The starting design was an antibody Fv modelled against a bacterial acylphosphatase.

Target sequence: MKTGMHCVIYGRVQGVGFRQSTQKKAQALGVGGWVRNCENGSVELVAAGEQVAVQALVDWLEQGPLLAEVTQLEINPLTHFESFETFKVMAD

Starting design: VH: QVQLQESGPGLVKPSETLSLTCTVSGGSISKYLSSWIRQPPGKGLEWIGYINYSGSTKYNPSLRSRVTISVDTSKNQFSLKLSSVTAADTAVYYCARDSGISPDLPLAEVIWGQGTMVTVSS VL: DIQMTQSPSSLSASVGDRVTITCQASQDDVMYSNWYQQKPGKAPKLLIYDDDDLYTGVPSRFSGSGSGTDFTFTISSLQPEDIATYYCQQVSETSLTFGLGTKVDIK

Predicted complex (target, then binder):
């Protein structure tokens, strides 16, 4: 079953390898999408793929990389999402 | 201007506990990570661990059984204890304050102390 | 534990030369890298974070890149004030590990 999620992560989440770590986790799970730093200090992503794999990535976002301090995680299921072949770190 | 200063004994006997304090002036340690890093003479850097503003710690696995990092927010200080030291623990010890959770602060901002040499010798 | 190789251990180059330093991890659980500069008797100074992002106030002649377990740091035009030892720091899910350093001198 395919699913798509839009997530916004708040906390100490920029400058701690969050985007790079998310990409590596997504690649290992076979999840497509993208991740970026937002001007307000948050990290935003879209993840799409098999439901179990997308959920595993979203579960990991609650902790994030070693030096991150996640204080809030917004998760919104997408009713419409494209297929992604890769997971990209987007330029700011 | 934020400054960090390490303090503590420069000489520690083998098997004893190395104890250092980092004092932060010109700024707060609340909402930041407080870290310890060391460098043996003529060698590279070694991360020891950190304590966050909520009191949670993460330690280098190679040192975890011997390390305690603590914070005293009322004194704007954080501390390192390293138990059962040997000559291998001889190093310059640095404290550092890492960026906190705030949209208004520069990302990845890390402020280091000047370092203090600790020698483990009989 | 992540084992890593930073190369070269030292180098000597002329002012204006391009300098490249590499850092390779032995395991693929490294998530990202940072790069530090250290001058004798001074604390390390962060130059590059999150693989390729330039820290505030750092000259643009410094750059970084990374892929998988291979991470690269470049000085595009070496200056006299760049004499220092450079360290990669690789970050995994459980630990931070520094490379052994690269001493950079001017010929």
């Amino acid at each position: 079953m395919k699913t798509g999620m839009h997530c916004v992560i708040y906390g100490r989440v920029q400058g701690v390898g969050f985007r790079q770590s998310t990409q590596k986790k997504a690649q290992a799970l076979g999840v497509g999408g993208w991740v970026r730093n937002c001007e307000n200090g948050s990290v935003e992503l879209v993840a799409a793929g098999e439901q179990v794999a997308v959920q595993a990535l979203v579960d990991w976002l609650e902790q994030g990389p070693l030096l991150a301090e996640v204080t809030q995680l917004e998760i919104n299921p997408l009713t419409h999402f494209e297929s992604f072949e890769t997971f990209k770190v987007m330029a700011d | 201007q934020v400054q960090l200063q390490e303090s503590g004994p420069g000489l520690v006997k083998p098997s004893e506990t190395l104890s250092l304090t980092c004092t932060v002036s010109g700024g707060s340690i609340s909402k930041y990570l407080s870290s310890w890093i060391r460098q043996p003479p003529g060698k590279g850097l070694e991360w020891i661990g950190y304590i966050n503003y909520s009191g949670s710690t993460k330690y280098n696995p190679s040192l975890r059984s011997r390390v305690t990092i603590s914070v005293d927010t009322s004194k704007n200080q954080f501390s390192l204890k390293l138990s059962s030291v040997t000559a291998a623990d001889t190093a310059v010890y640095y404290c550092a304050r890492d960026s906190g959770i705030s949209p208004d602060l520069p990302l990845a901002e890390v402020i280091w102390g000047q370092g203090t040499m600790v020698t483990v010798s009989s | 534990d992540i084992q890593m190789t930073q190369s070269p251990s030292s180098l000597s180059a002329s002012v204006g030369d391009r300098v490249t330093i590499t850092c390779q991890a032995s395991q693929d659980d490294v998530m990202y890298s940072n790069w530090y500069q250290q001058k004798p008797g001074k604390a390390p100074k962060l130059l590059i974070y999150d693989d390729d992002d330039l820290y505030t106030g750092v000259p643009s002649r410094f750059s970084g890149s990374g892929s998988g377990t291979d991470f690269t740091f470049t000085i595009s035009s070496l200056q006299p004030e760049d004499i220092a030892t450079y360290y990669c720091q690789q970050v995994s899910e459980t630990s931070l590990t520094f490379g052994l350093g690269t001493k950079v001198d001017i010929k």

Every structure and binding change described here came from computation on predicted interfaces, with nothing measured. Residues are numbered sequentially along each chain; H: and L: mark the antibody's heavy and light chains, and unprefixed residues are the target's.

The light chain covered the Gln14–Gly17 loop and the following helix, forming salt bridges to Arg19 and Lys25. The heavy chain gathered around Arg12 and reached Glu69, and both chains met Leu66 and Leu67. This design was the first template, the best so far on which each trial was built.

Trial 1 put threonine in place of L:Ser95, which grazed Leu66. The mutation was predicted to boost binding and entered the template. Threonine touched Leu66 just as lightly, and H:Asp98 lost its salt bridge to Arg12, so the contacts did not explain the gain.

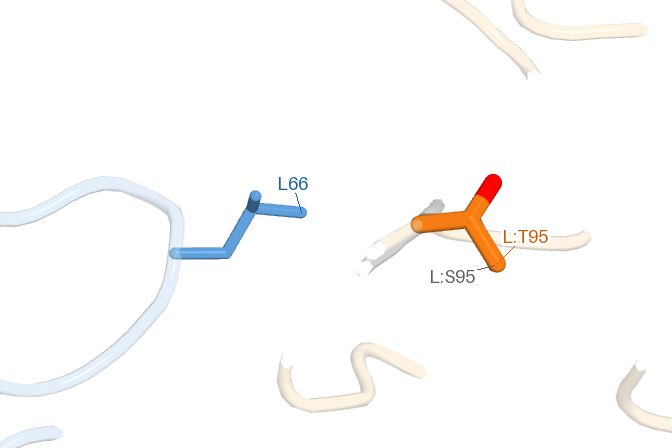
Threonine in place of L:Ser95 beside Leu66, with the old side chain gray, the new one orange and the target blue. The close-ups each come from a single predicted structure, whose polar contacts are dashed; only those that persist from model to model count as bonds in the text.

Trial 2 introduced serine in place of H:Asp98, now only brushing Arg12, and glutamate in place of H:Gly100, which skimmed Arg12, Gln14 and Val16. Together they were expected to reduce affinity sharply. No reliable binding arrangement emerged; the glycine's position may have had no room for a side chain.

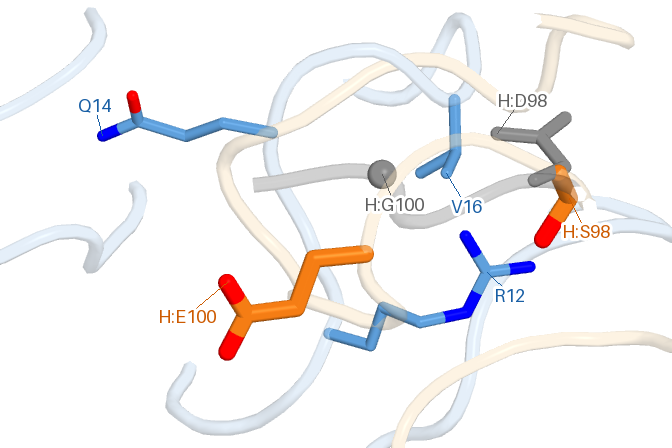
Serine in place of H:Asp98 and glutamate in place of H:Gly100, with Arg12, Gln14 and Val16.

Trial 3 combined proline in place of H:Asp98, at the edge of Arg12, with threonine in place of L:Tyr49, which lay against Gly15. Predicted binding diminished greatly, and the complex could not be modelled with confidence. Proline might have distorted its loop, or threonine fallen short of Gly15.

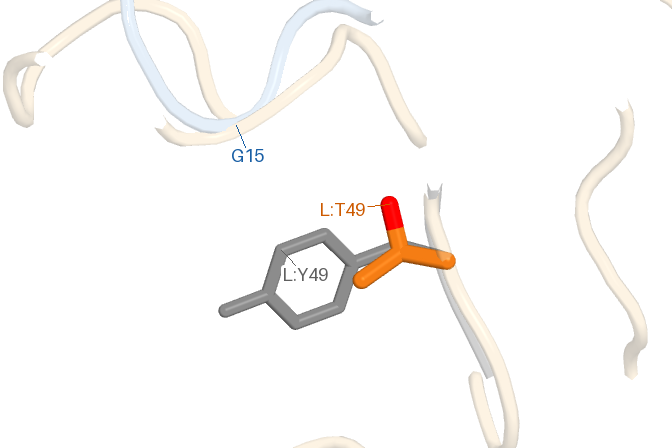
Threonine in place of L:Tyr49, with Gly15.

Trial 4 tested valine in place of H:Lys58, threonine in place of L:Met31 and isoleucine in place of L:Thr94. The lysine rested on Leu66, the methionine on Ser21 and Lys24, and the threonine just reached Leu66. The set was predicted to be strongly deleterious. With the placement uncertain, no single cause stood out, although two long, flexible side chains had been shortened.

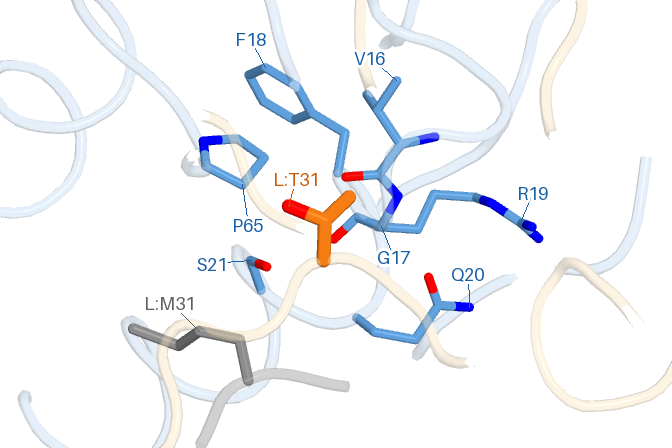
Threonine in place of L:Met31, with the Val16–Ser21 stretch and Pro65.

Trial 5 brought threonine in place of H:Asp98, marginally touching Arg12, and arginine in place of H:Pro103, which brushed Gly11 and Asn40. The pair was expected to enhance affinity and was carried forward. Threonine made no lasting contact, while arginine grazed Tyr10, Asn40 and Gly41. Arg12 gained a hydrogen bond from the H:Lys31 backbone and lost its packing with H:Leu33. Either mutation might have helped by reshaping the loop.

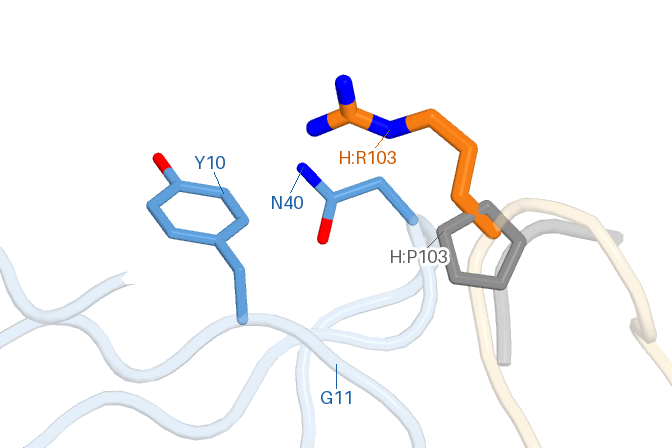
Arginine in place of H:Pro103, with Tyr10, Gly11 and Asn40.

Trial 6 used phenylalanine in place of H:Leu105, which skimmed Arg12, and leucine in place of L:Met31, which lay along Ser21, Lys24 and Lys25 with a backbone hydrogen bond to Lys24. These were predicted to diminish binding. Phenylalanine pressed against Arg12, H:Tyr50 packed on Leu66, and L:Glu93 hydrogen-bonded to Trp60. Leucine kept Ser21 and the backbone bond but stopped packing against both lysines, perhaps outweighing those additions.

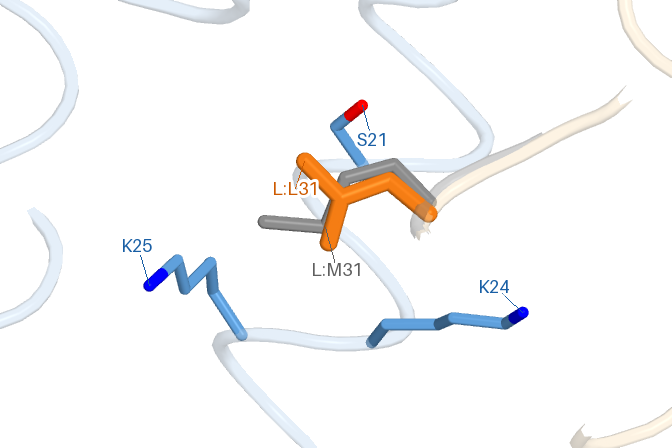
Leucine in place of L:Met31, with Ser21, Lys24 and Lys25.

Trial 7 took leucine in place of L:Met31 alone, at the same site on the helix. Affinity was again expected to fall. Leucine retained Ser21 and Lys24 but missed Lys25, suggesting that methionine's longer, unbranched chain better spanned this surface.

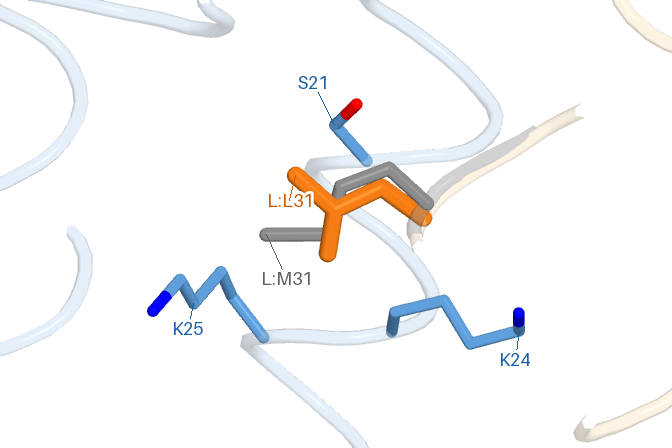
Leucine in place of L:Met31, shown against Ser21, Lys24 and Lys25.

Trial 8 paired phenylalanine in place of H:Leu105, on the fringe of Arg12, with isoleucine in place of L:Leu96, which contacted Leu67. The predicted effect was neutral, and the template stood. Phenylalanine lay against Arg12 and isoleucine touched both Leu66 and Leu67, but these contacts apparently added little.

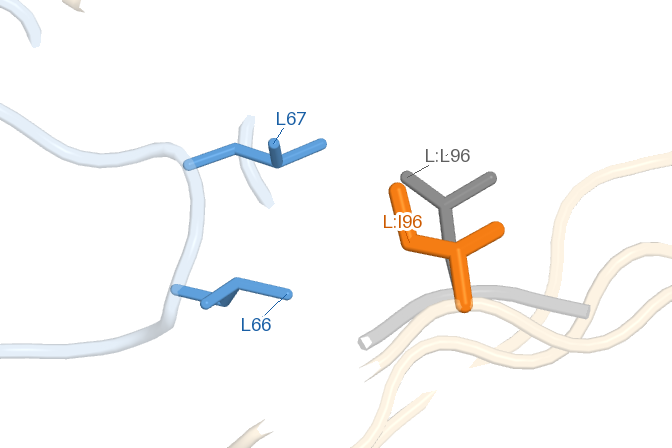
Isoleucine in place of L:Leu96, with Leu66 and Leu67.

Trial 9 placed aspartate in place of H:Lys58, leucine in place of H:Arg103 and glycine in place of L:Asp51. The lysine packed against Leu66, the arginine brushed Tyr10, Asn40 and Gly41, and the original aspartate rested on Gln20. A large reduction in affinity was expected. The model gave no dependable complex; lost packing at Leu66 or Gln20 was a plausible, untested cause.

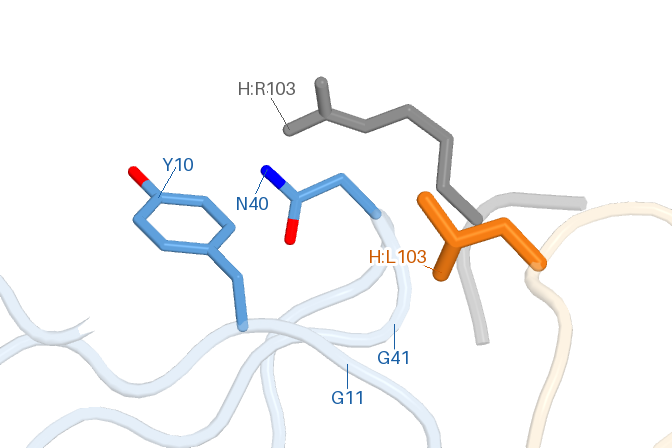
Leucine in place of H:Arg103, with Tyr10, Gly11, Asn40 and Gly41.

Trial 10 joined phenylalanine in place of H:Tyr53, which grazed Arg12 and Glu69, to glutamine in place of L:Tyr32. The latter tyrosine hydrogen-bonded to the Val16 backbone and packed against Val16, Gly17 and Gln20. The combination was predicted to be highly deleterious, leaving the docking unresolved. Glutamine could offer a hydrogen bond but no flat ring, making it the likelier cause.

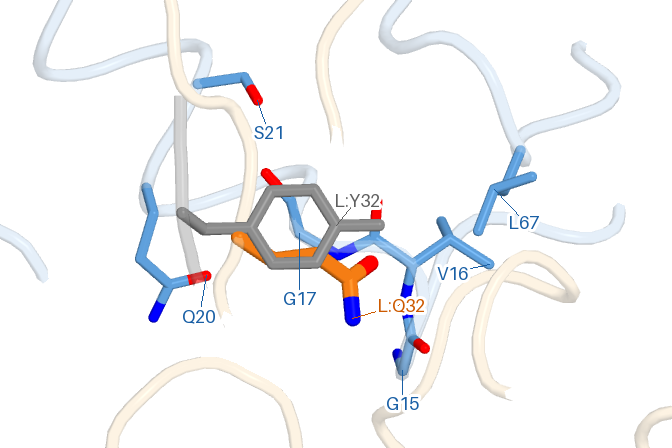
Glutamine in place of L:Tyr32, with Gly15, Val16, Gly17 and Gln20.

Trial 11 isolated phenylalanine in place of H:Leu105, which only just met Arg12. It was predicted to leave binding essentially unchanged and was not retained. The ring did settle against Arg12, evidently gaining little over leucine.

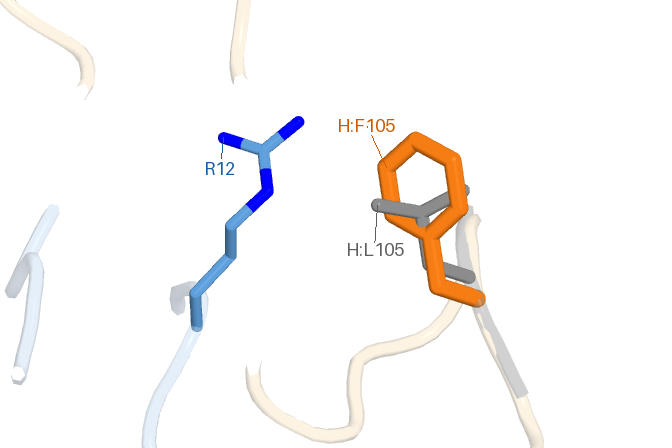
Phenylalanine in place of H:Leu105, with Arg12.

Trial 12 tried arginine in place of L:Tyr32, the ring bound to the Val16 backbone and lying over Gly17 and Gln20. This single mutation was predicted to diminish binding severely. No trustworthy pose remained, probably because a flexible, charged chain could not reproduce the ring's fit and hydroxyl position.

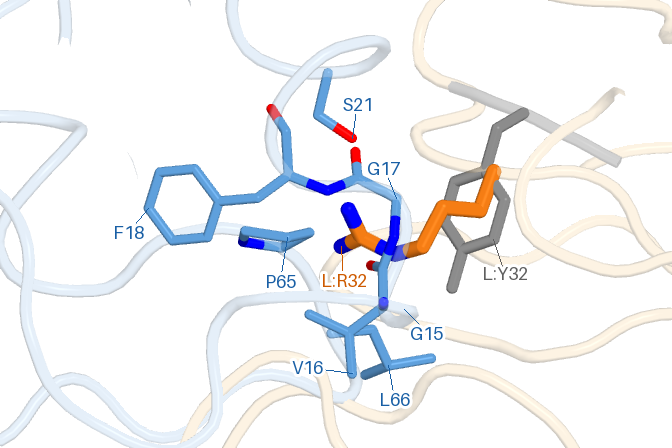
Arginine in place of L:Tyr32, with the Gly15–Phe18 stretch and Ser21.

Trial 13 combined phenylalanine in place of H:Leu105, isoleucine in place of L:Leu96 and leucine in place of H:Ala108. The original leucines skimmed Arg12 and packed against Leu67, respectively; the alanine had no regular contact. The trio was predicted to be beneficial and became the template. Isoleucine spanned Leu66 and Leu67, the new leucine grazed Gly15, and phenylalanine had no consistent partner. Arg12 regained H:Leu33 and hydrogen-bonded to H:Asn52, while the H:Lys31–Arg12 and H:Ile101–Val13 backbone bonds disappeared. Since the other two mutations had been neutral in trial 8, H:Leu108 seemed to make the difference in their company, perhaps by repositioning its loop.

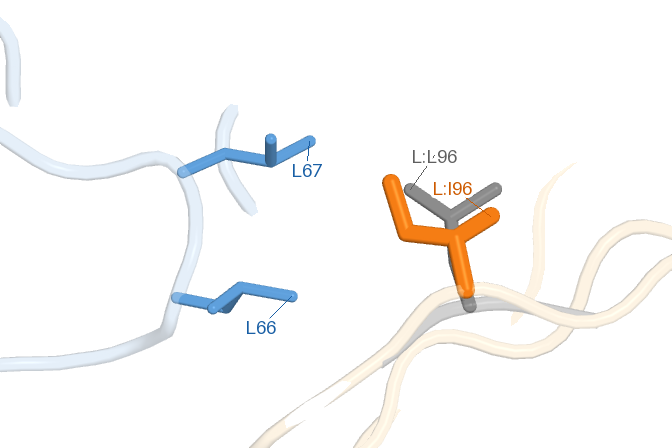
Isoleucine in place of L:Leu96, shown against Leu66 and Leu67.

Trial 14 set isoleucine in place of H:Tyr53, by then without steady target contact. The prediction was neutral, so tyrosine stayed. Isoleucine brushed Glu69 and H:Arg103 formed a salt bridge with Glu39, both perhaps too peripheral to matter.

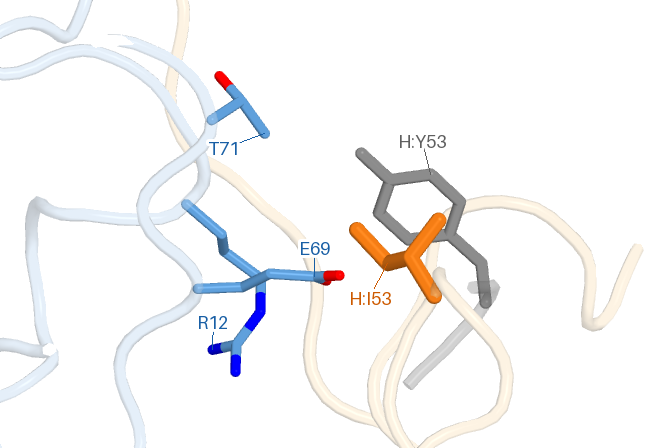
Isoleucine in place of H:Tyr53, with Arg12, Glu69 and Thr71.

Trial 15 introduced proline in place of H:Ser99, glycine in place of L:Tyr32 and valine in place of L:Tyr49. The serine grazed Arg12, L:Tyr32 held Val16, Gly17 and Gln20, and L:Tyr49 covered Gly15. Affinity was expected to drop steeply. The antibody could not be placed reliably, plausibly because both rings on the target's loop were gone, though proline might also have contributed.

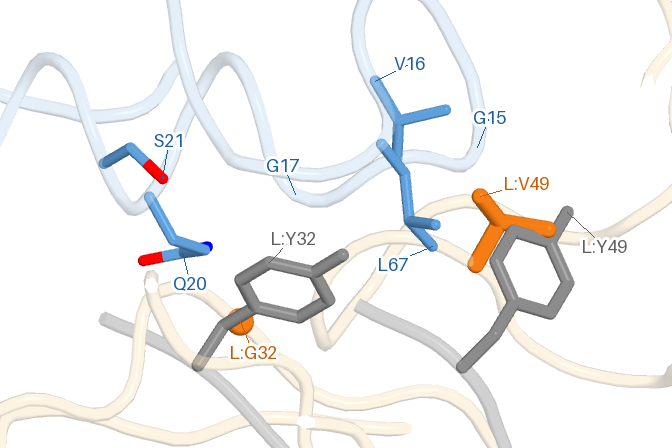
Glycine in place of L:Tyr32 and valine in place of L:Tyr49, with Gly15, Val16, Gly17 and Gln20.

Trial 16 used alanine in place of H:Ser56, which had no persistent contact, and glutamine in place of L:Tyr49, which lay on Gly15. The pair was predicted to diminish binding. Alanine stayed clear of the target, and glutamine only skimmed Gly15. Arg12 lost H:Leu33 and H:Asn52, while the H:Lys31 and H:Ile101 backbone bonds returned. Poorer coverage of Gly15 was the likeliest reason, although the mutations were not separated.

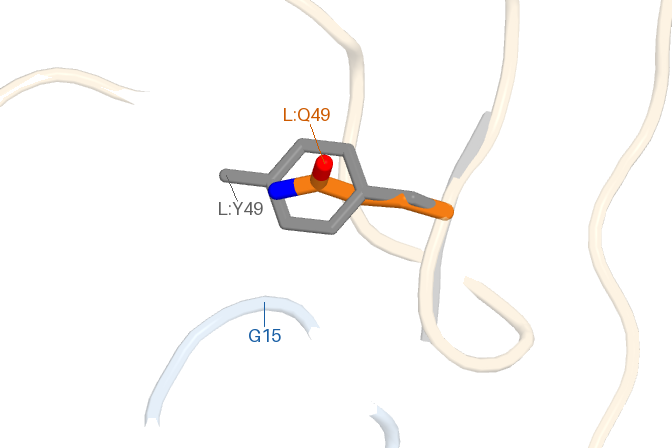
Glutamine in place of L:Tyr49, with Gly15.

The best design was that of trial 13, carrying H:Thr98, H:Arg103, H:Phe105, H:Leu108, L:Thr95 and L:Ile96. Its interface was modelled confidently, and it was predicted to bind far better than the start.

Final design: VH: QVQLQESGPGLVKPSETLSLTCTVSGGSISKYLSSWIRQPPGKGLEWIGYINYSGSTKYNPSLRSRVTISVDTSKNQFSLKLSSVTAADTAVYYCARTSGISRDFPLLEVIWGQGTMVTVSS VL: DIQMTQSPSSLSASVGDRVTITCQASQDDVMYSNWYQQKPGKAPKLLIYDDDDLYTGVPSRFSGSGSGTDFTFTISSLQPEDIATYYCQQVSETTITFGLGTKVDIK

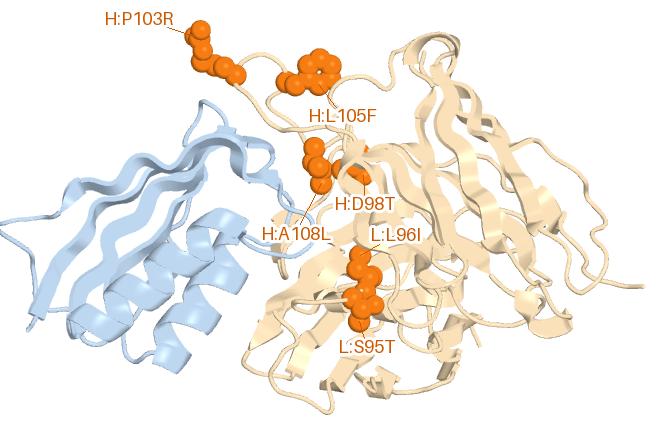
The final complex, with the target pale blue, the binder pale orange and side chains differing from the start as orange spheres.

The predictions favored aromatic cover for the target's Gly15–Gly17 loop, where glycines leave the backbone accessible. L:Tyr32 had the clearest support, supplying both a ring and a hydrogen bond. Every variant lacking L:Tyr49 also fared worse, though each carried other mutations. Along the helix, the long L:Met31 was preferred to leucine. Acidic L:Asp53 and L:Glu93 complemented Arg19 and Lys25, and L:Asp50 hydrogen-bonded to the loop, but these were never varied.

Leu66 and Leu67 were met by nonpolar surfaces from L:Val91, L:Ile96, H:Tyr50 and the long chain of H:Lys58. Arg12 was held by H:Leu33 and H:Asn52 and did not need its original salt bridge. The predicted gains came from mutations at lightly touching or non-contacting positions, mostly in the heavy chain's third binding loop. The predictions argued against removing the two light-chain tyrosines or shortening L:Met31 and, less certainly, against shortening H:Lys58 or adding proline or bulk at H:98–100.